# Reading an antibody interface with a HypC-family chaperone

The target is a HypC/HybG/HupF family hydrogenase formation chaperone from a Hadesarchaea archaeon. The site combines several strands with nearby loops and the N-terminus, and the binder is an antibody Fv.

Target sequence: MCWGVPAKIVKVEGLYAHVDFGGVKKQVLVGVEDIREGEIAVVHAGLIIGKIDEKSLAENLEFYREVIAANFMAEGLSSEEARKRAEEEIKKILQK

Starting binder: VH: EVQLVESGGGLVQPKGSLKLSCAASGFTFSYFNMNWVRQAPGKGLEWVARIRNEFQKYVTYYADSVKDRFTISRDDSQSMLYLQMNNLKTEDTAMYYCVRYGYDYWGQGTSVTVSS VL: DIQMTQSPASLSASVGETVTITCRASGNIYNRLAWFQQKQGKSPQLLVYNANKLLDGVPSRFSGSGSGTQYSLKINSLQPEDFGSYYCQHSDSSSSTFGGGTKLEIK

Modelled complex:
Amino acid sequence: MCWGVPAKIVKVEGLYAHVDFGGVKKQVLVGVEDIREGEIAVVHAGLIIGKIDEKSLAENLEFYREVIAANFMAEGLSSEEARKRAEEEIKKILQK
Amino acid sequence: EVQLVESGGGLVQPKGSLKLSCAASGFTFSYFNMNWVRQAPGKGLEWVARIRNEFQKYVTYYADSVKDRFTISRDDSQSMLYLQMNNLKTEDTAMYYCVRYGYDYWGQGTSVTVSS
Amino acid sequence: DIQMTQSPASLSASVGETVTITCRASGNIYNRLAWFQQKQGKSPQLLVYNANKLLDGVPSRFSGSGSGTQYSLKINSLQPEDFGSYYCQHSDSSSSTFGGGTKLEIK
Repeated sequence: MCWGVPAKIVKVEGLYAHVDFGGVKKQVLVGVEDIREGEIAVVHAGLIIGKIDEKSLAENLEFYREVIAANFMAEGLSSEEARKRAEEEIKKILQK
Repeated sequence: EVQLVESGGGLVQPKGSLKLSCAASGFTFSYFNMNWVRQAPGKGLEWVARIRNEFQKYVTYYADSVKDRFTISRDDSQSMLYLQMNNLKTEDTAMYYCVRYGYDYWGQGTSVTVSS
Repeated sequence: DIQMTQSPASLSASVGETVTITCRASGNIYNRLAWFQQKQGKSPQLLVYNANKLLDGVPSRFSGSGSGTQYSLKINSLQPEDFGSYYCQHSDSSSSTFGGGTKLEIK
């Protein structure tokens, strides 16, 4: 249960950072050092708890698809559309 | 409502040992990297040690002045941070503070006196 | 490792004056700098994070500035409750470093 939602880091301000959840930018609290803009944060309960690289994301694609889809469903998308959006988001993160 | 409460300080002889504790509440302790910071009487702040969260594999770091003598650890199930201090020296005499990442919340400290 | 040089070590000023405390880092720290106030007998309290962000509840007479290796904390219109010690701090993934501190005394 320690995987969290992957999100691109847009800006780091020490105590807080801004992340992009599939086009939705949110301010989240930071619990760890050494995160940088452009890296992939792992966000759980409104908090950055770590980061992952593209390799780790790619090696755990099915898990991260489900996590991202759950986040879109929490924002009001149907299960079908949320999964479609999650797949698109992962592809964007893995491409440059 | 974030609270950090240190305990375990006291008087100890040189070359002795002491274990400090810090009880955390009001935030999700297991998700934060945690630190110990100390302050000798009349002196400035000195960072002592850090332990990363579970996602970062609990990796530890130490100031050179305490390396190989002090061990930082945590128990996430009880929201506790620890500092095991071995082979104590008089220069380890200080107030010891428990601090989370961001340094926005500090405990009130626990006093350690190393004296013959 | 980054070293922090804080100045002055001590400072006396009158109520209503404006004072500035500086920190110089031995290398670029990319605004990863915080300022703390410590009143006698109390734990340090965060004032400013990320060089220039004021923590909620800190009076607006406090401000942080700087970039690269040079950073400052400014206190406008000094009040009696502002006396105490001030510290800058830089953190990276493996360590944290505090400046040597500045003791601010009210004349």

Binder residues carry H: for the heavy chain or L: for the light chain, while target residues have no prefix. Numbering runs sequentially along each chain and follows no antibody scheme. Every structure and binding outcome here is computed, not measured. Each round tests a swap against the parent sequence, the best design so far.

## Round 1: L:D92->T

Q: This CDR-L3 aspartate only grazes E33. What does threonine do?

A: The swap is predicted to be harmless, and the parent sequence stays. Threonine is equally peripheral, so the charge seems to matter little in this setting.

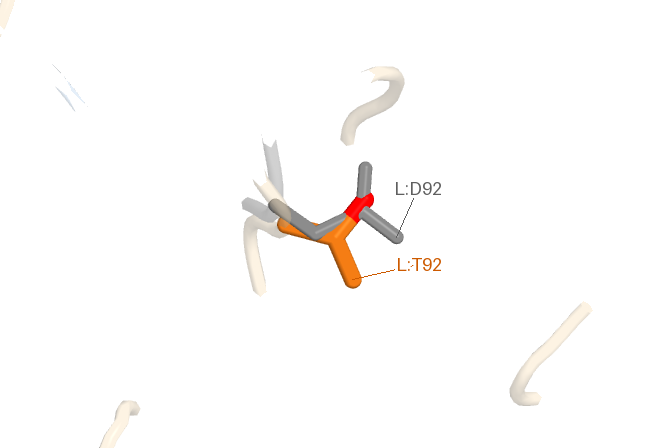
L:D92->T, with no target residue close enough to draw; close-ups show old side chains in gray, new ones in orange and target residues in blue. Dashes in these pictures mark polar contacts in a single prediction; the description keeps to bonds found in a majority of the models.

## Round 2: H:E54->R

Q: In CDR-H2, H:E54 rests against C2. What if its charge is reversed?

A: The modelled interface deteriorates sharply. No reliable pose emerges, but a longer, positive side chain may sit poorly near the target's N-terminus.

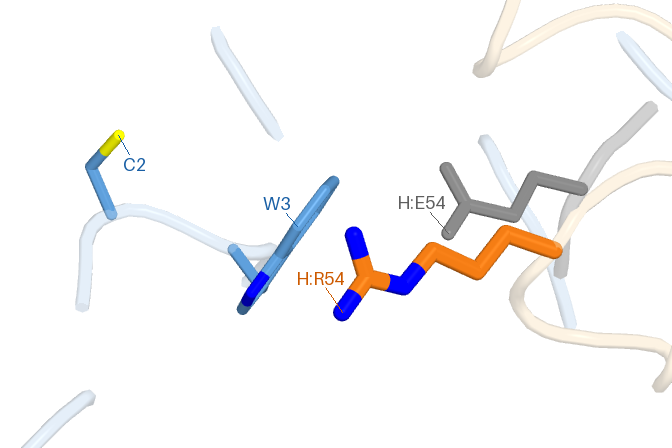
H:E54->R beside C2 and W3.

## Round 3: H:N53->D

Q: H:N53 in CDR-H2 hydrogen-bonds to the I49 backbone. How does similarly shaped aspartate compare?

A: It is computed to be highly unfavorable, and its placement is uncertain. Aspartate lacks asparagine's amide hydrogens, so it probably cannot donate the bond a backbone carbonyl would need.

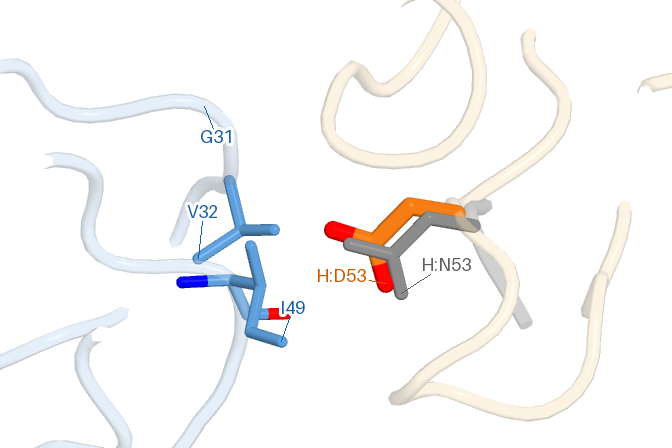
H:N53->D laid onto the earlier design's pose, with G31, V32 and I49.

## Round 4: H:F55->Y

Q: This CDR-H2 ring lies against C2, W3, V42 and I49. What does a hydroxyl change?

A: The predicted effect is neutral, so phenylalanine stays. Tyrosine keeps V42 and I49 but loses C2 and W3, suggesting that the first pair matters more.

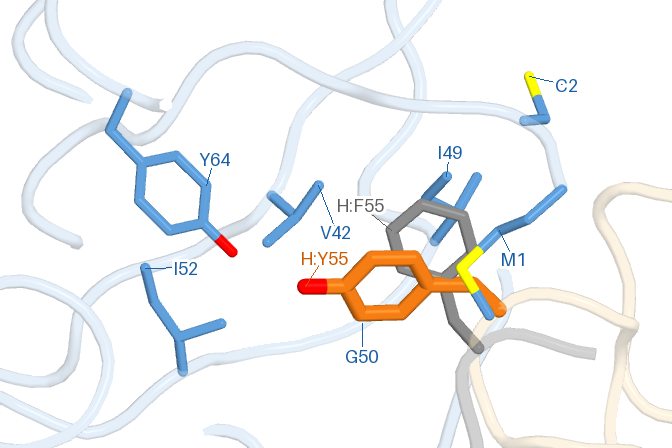
H:F55->Y with nearby residues including C2, V42 and I49.

## Round 5: H:F32->V

Q: H:F32 in CDR-H1 covers G31 and L47. How does a smaller hydrophobic residue fare?

A: Valine is predicted to weaken binding. The model cannot place this variant with confidence; valine may be too short to fill the ring's space.

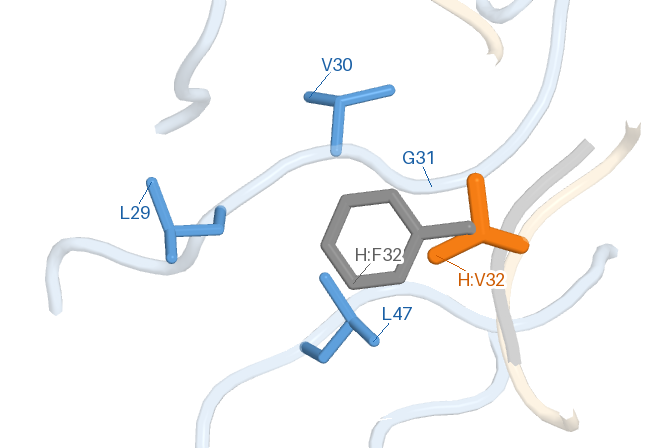
H:F32->V near L29, V30, G31 and L47.

## Round 6: H:E54->Y

Q: What happens when an aromatic residue replaces the glutamate touching C2?

A: The predicted effect is negative, though milder than with arginine, and the pose is again unreliable. Both replacements add bulk and remove a negative charge, so either could be responsible.

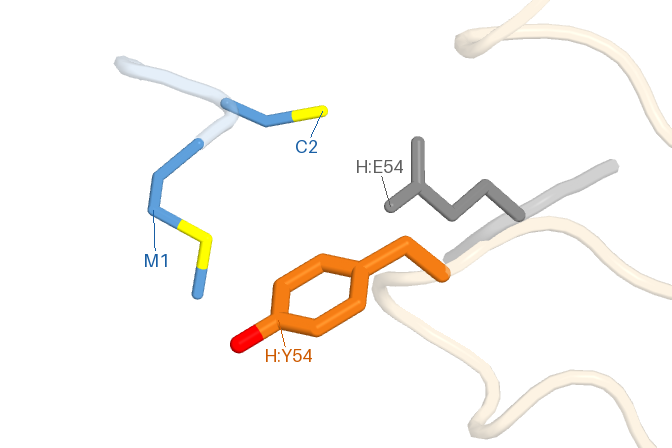
H:E54->Y beside M1 and C2.

## Round 7: L:N50->L

Q: L:N50 in CDR-L2 sits against E13. What comes of putting leucine there?

A: The swap is predicted to be very harmful. With no dependable structure, one can only infer that a nonpolar group suits this acidic neighbor poorly.

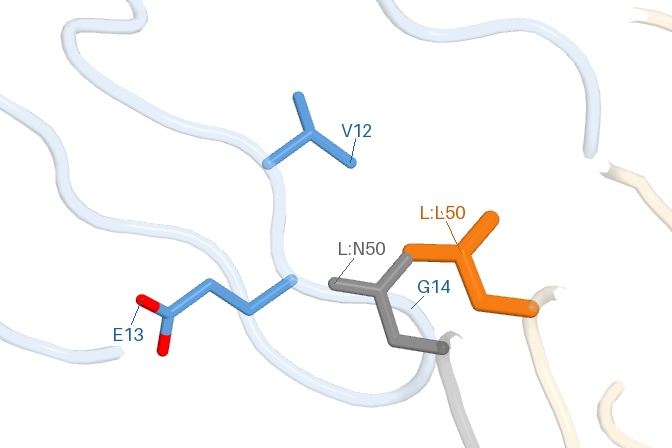
L:N50->L near V12, E13 and G14.

## Round 8: L:D92->S

Q: How does serine do in place of the aspartate that brushes E33?

A: The modelled interface is essentially unchanged, and aspartate remains. Like threonine, serine hardly reaches E33, which suggests tolerance for small polar residues.

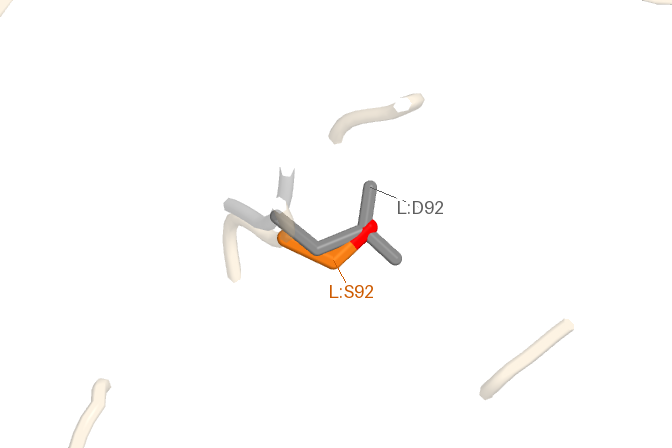
L:D92->S, with no target residue within drawing range.

## Round 9: L:Y49->K

Q: Framework residue L:Y49 leans on L15 and Y16. What follows if it becomes lysine?

A: Binding is predicted to weaken greatly, and no convincing pose is found. A flexible, charged chain is probably a poor substitute for a flat ring against these largely nonpolar neighbors.

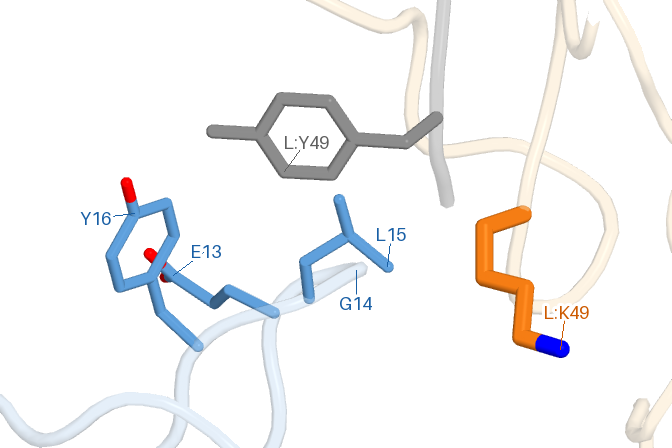
L:Y49->K with E13, G14, L15 and Y16.

## Round 10: H:R50->Y

Q: H:R50 in CDR-H2 lies against E33 and forms a salt bridge with it. What does tyrosine do here?

A: The predicted effect is strongly negative. The geometry is unresolved, but neutral tyrosine cannot form that salt bridge, which likely leaves E33 short of a partner.

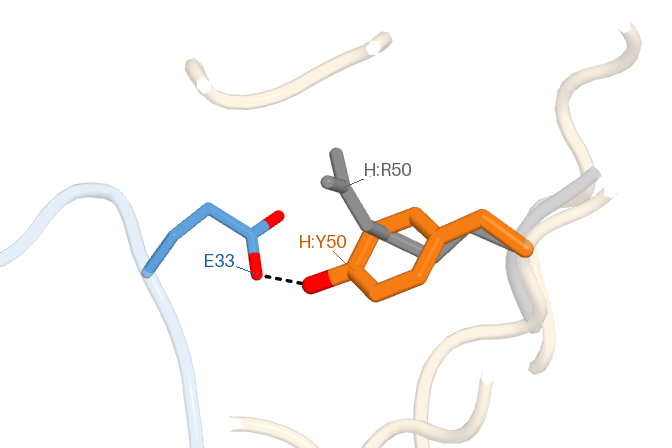
H:R50->Y beside E33.

## Round 11: H:N33->R

Q: H:N33 in CDR-H1 makes a backbone-to-backbone hydrogen bond with G31, touches V32 and hydrogen-bonds to E33. How does arginine compare?

A: The modelled interface deteriorates severely, leaving no trustworthy pose. Although arginine could pair with E33, it is probably too large where the two backbones approach so closely.

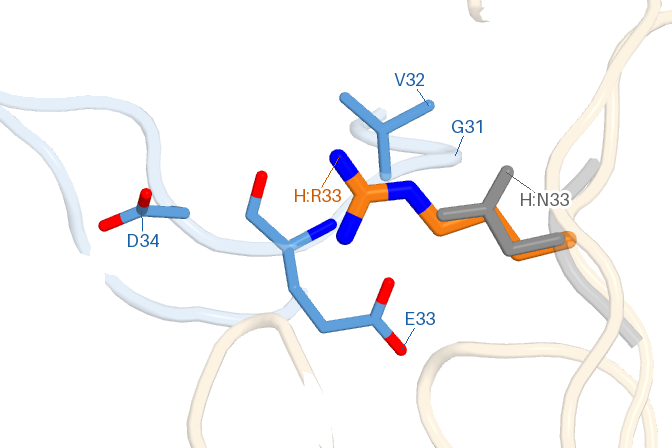
H:N33->R laid onto the earlier design's pose, with G31, V32, E33 and D34.

## Round 12: H:Y31->D

Q: This CDR-H1 tyrosine hydrogen-bonds to H44 and contacts H44, L47 and I49. What does aspartate change?

A: It is predicted to strengthen binding greatly and joins the parent sequence. Aspartate keeps the same partners and a hydrogen bond to H44, so the contacts do not explain the gain. A compact side chain may simply fit better.

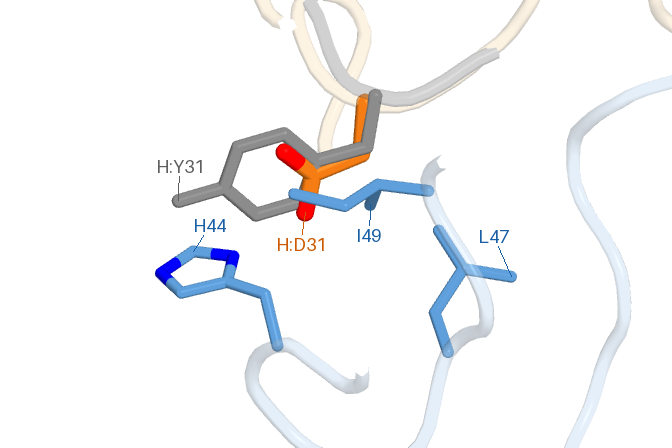
H:Y31->D with H44, L47 and I49.

## Round 13: H:G102->Y

Q: H:G102 in CDR-H3 scarcely meets L15. What happens when it gains a ring?

A: The swap is computed to be unfavorable. Tyrosine contacts G14 and L15, while H:Y101 loses its hydrogen bond to the G14 backbone. The extra bulk or lost glycine flexibility may strain the loop.

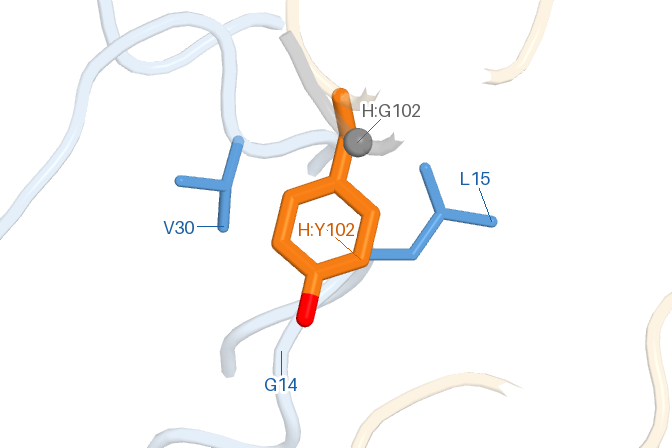
H:G102->Y near G14, L15 and V30.

## Round 14: H:D104->G

Q: H:D104 in CDR-H3 touches L15. What is the effect of removing its side chain?

A: This is predicted to be harmful. Glycine makes no lasting target contact, H:Y101 shifts its backbone partner from G14 to V32, and L:N50 gains contact with G14. These changes apparently fail to offset lost packing or a looser loop.

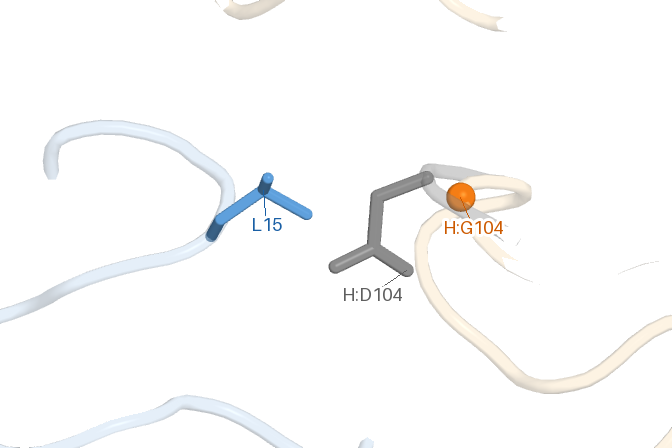
H:D104->G beside L15.

## Round 15: H:D31->S

Q: H:D31 hydrogen-bonds to H44 and contacts H44, L47 and I49. How does serine fare?

A: Serine is predicted to be harmless but no better, so aspartate stays. It touches only L47, while H:E54 gains a hydrogen bond to the M1 backbone. Shedding tyrosine's bulk may therefore matter more than the charge or the H44 bond.

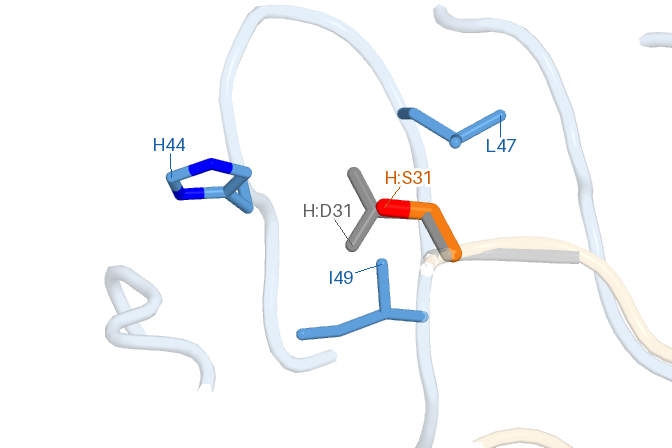
H:D31->S with H44, L47 and I49.

## Round 16: L:S95->P

Q: L:S95 in CDR-L3 has no persistent target contact. What does proline do?

A: The modelled interface improves, and the swap enters the parent sequence. Proline also stays clear of the target, but H:R52 gains a salt bridge with E33 and L:D92 a hydrogen bond to the D34 backbone. The bond from H:Y101 to G14 and the contact of L:S93 with D34 disappear. Proline probably acts indirectly, by shaping the loop.

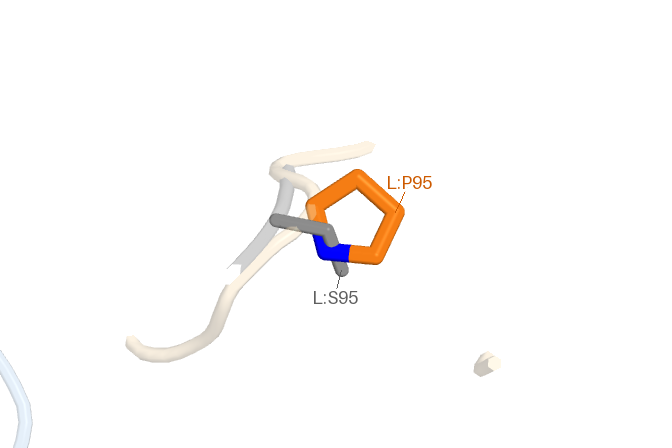
L:S95->P, with no target residue near enough to show.

## Round 17: H:Y101->P

Q: H:Y101 in CDR-H3 spans V30, G31, V32 and E33. How does proline compare?

A: The predicted effect is positive, and the swap is kept. Proline retains all but V30. H:N35 gains a hydrogen bond to E33, L:S94 gains one to D34, and H:Q56 reaches G50. The previous round's two new bonds vanish, as does the packing of H:D31 against H44. A compact, rigid residue may let the neighboring loops settle more favorably.

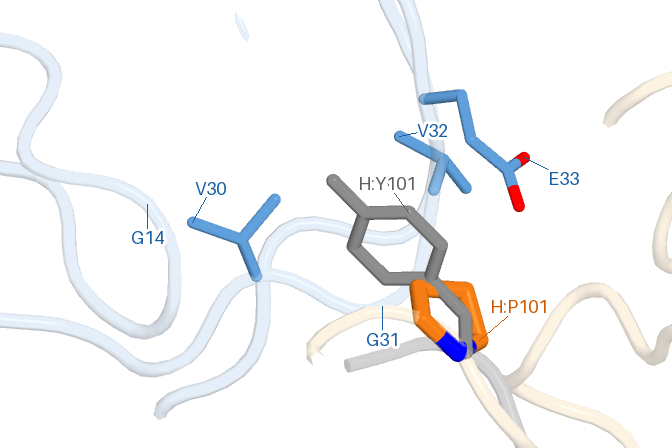
H:Y101->P with G14, V30, G31, V32 and E33.

## What this target wants

The best design carries H:Y31->D + L:S95->P + H:Y101->P. Its modelled interface is confident, and it is predicted to bind far better than the start.

Final binder: VH: EVQLVESGGGLVQPKGSLKLSCAASGFTFSDFNMNWVRQAPGKGLEWVARIRNEFQKYVTYYADSVKDRFTISRDDSQSMLYLQMNNLKTEDTAMYYCVRPGYDYWGQGTSVTVSS VL: DIQMTQSPASLSASVGETVTITCRASGNIYNRLAWFQQKQGKSPQLLVYNANKLLDGVPSRFSGSGSGTQYSLKINSLQPEDFGSYYCQHSDSSPSTFGGGTKLEIK

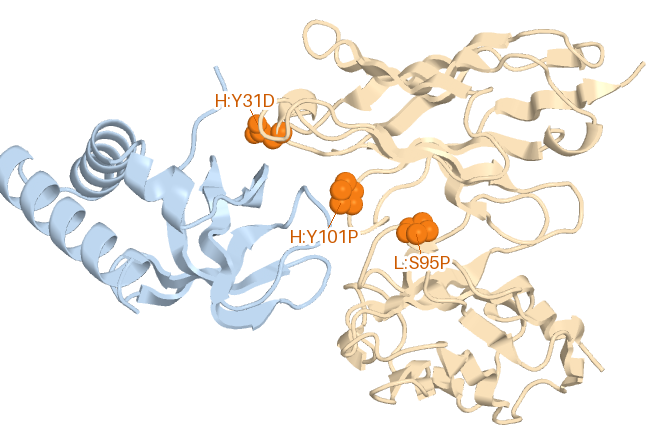
The final complex, with the target in pale blue, the binder in pale orange and the side chains that differ from the start as orange spheres.

Around G31 to E33, the predictions favor a compact polar H:N33, a positive H:R50 and proline at H:101. On the strands, they favor a small polar residue at H:31, aromatic rings at H:32 and H:55, and a hydrogen-bond donor at H:53 for the I49 backbone.

From E13 to Y16, they favor polar L:N50, aromatic L:Y49 and keeping H:D104, with proline at L:95 as indirect support elsewhere. L:D92 forms a salt bridge with R36 in the final model, so its earlier tolerance may no longer hold.

The predictions disfavor added bulk at H:33, H:54 and H:102, a negative charge at H:53, and losing the charge at H:50 or the rings at H:32 and L:49. Many of those variants lack a reliable pose, so the reasons remain inferences.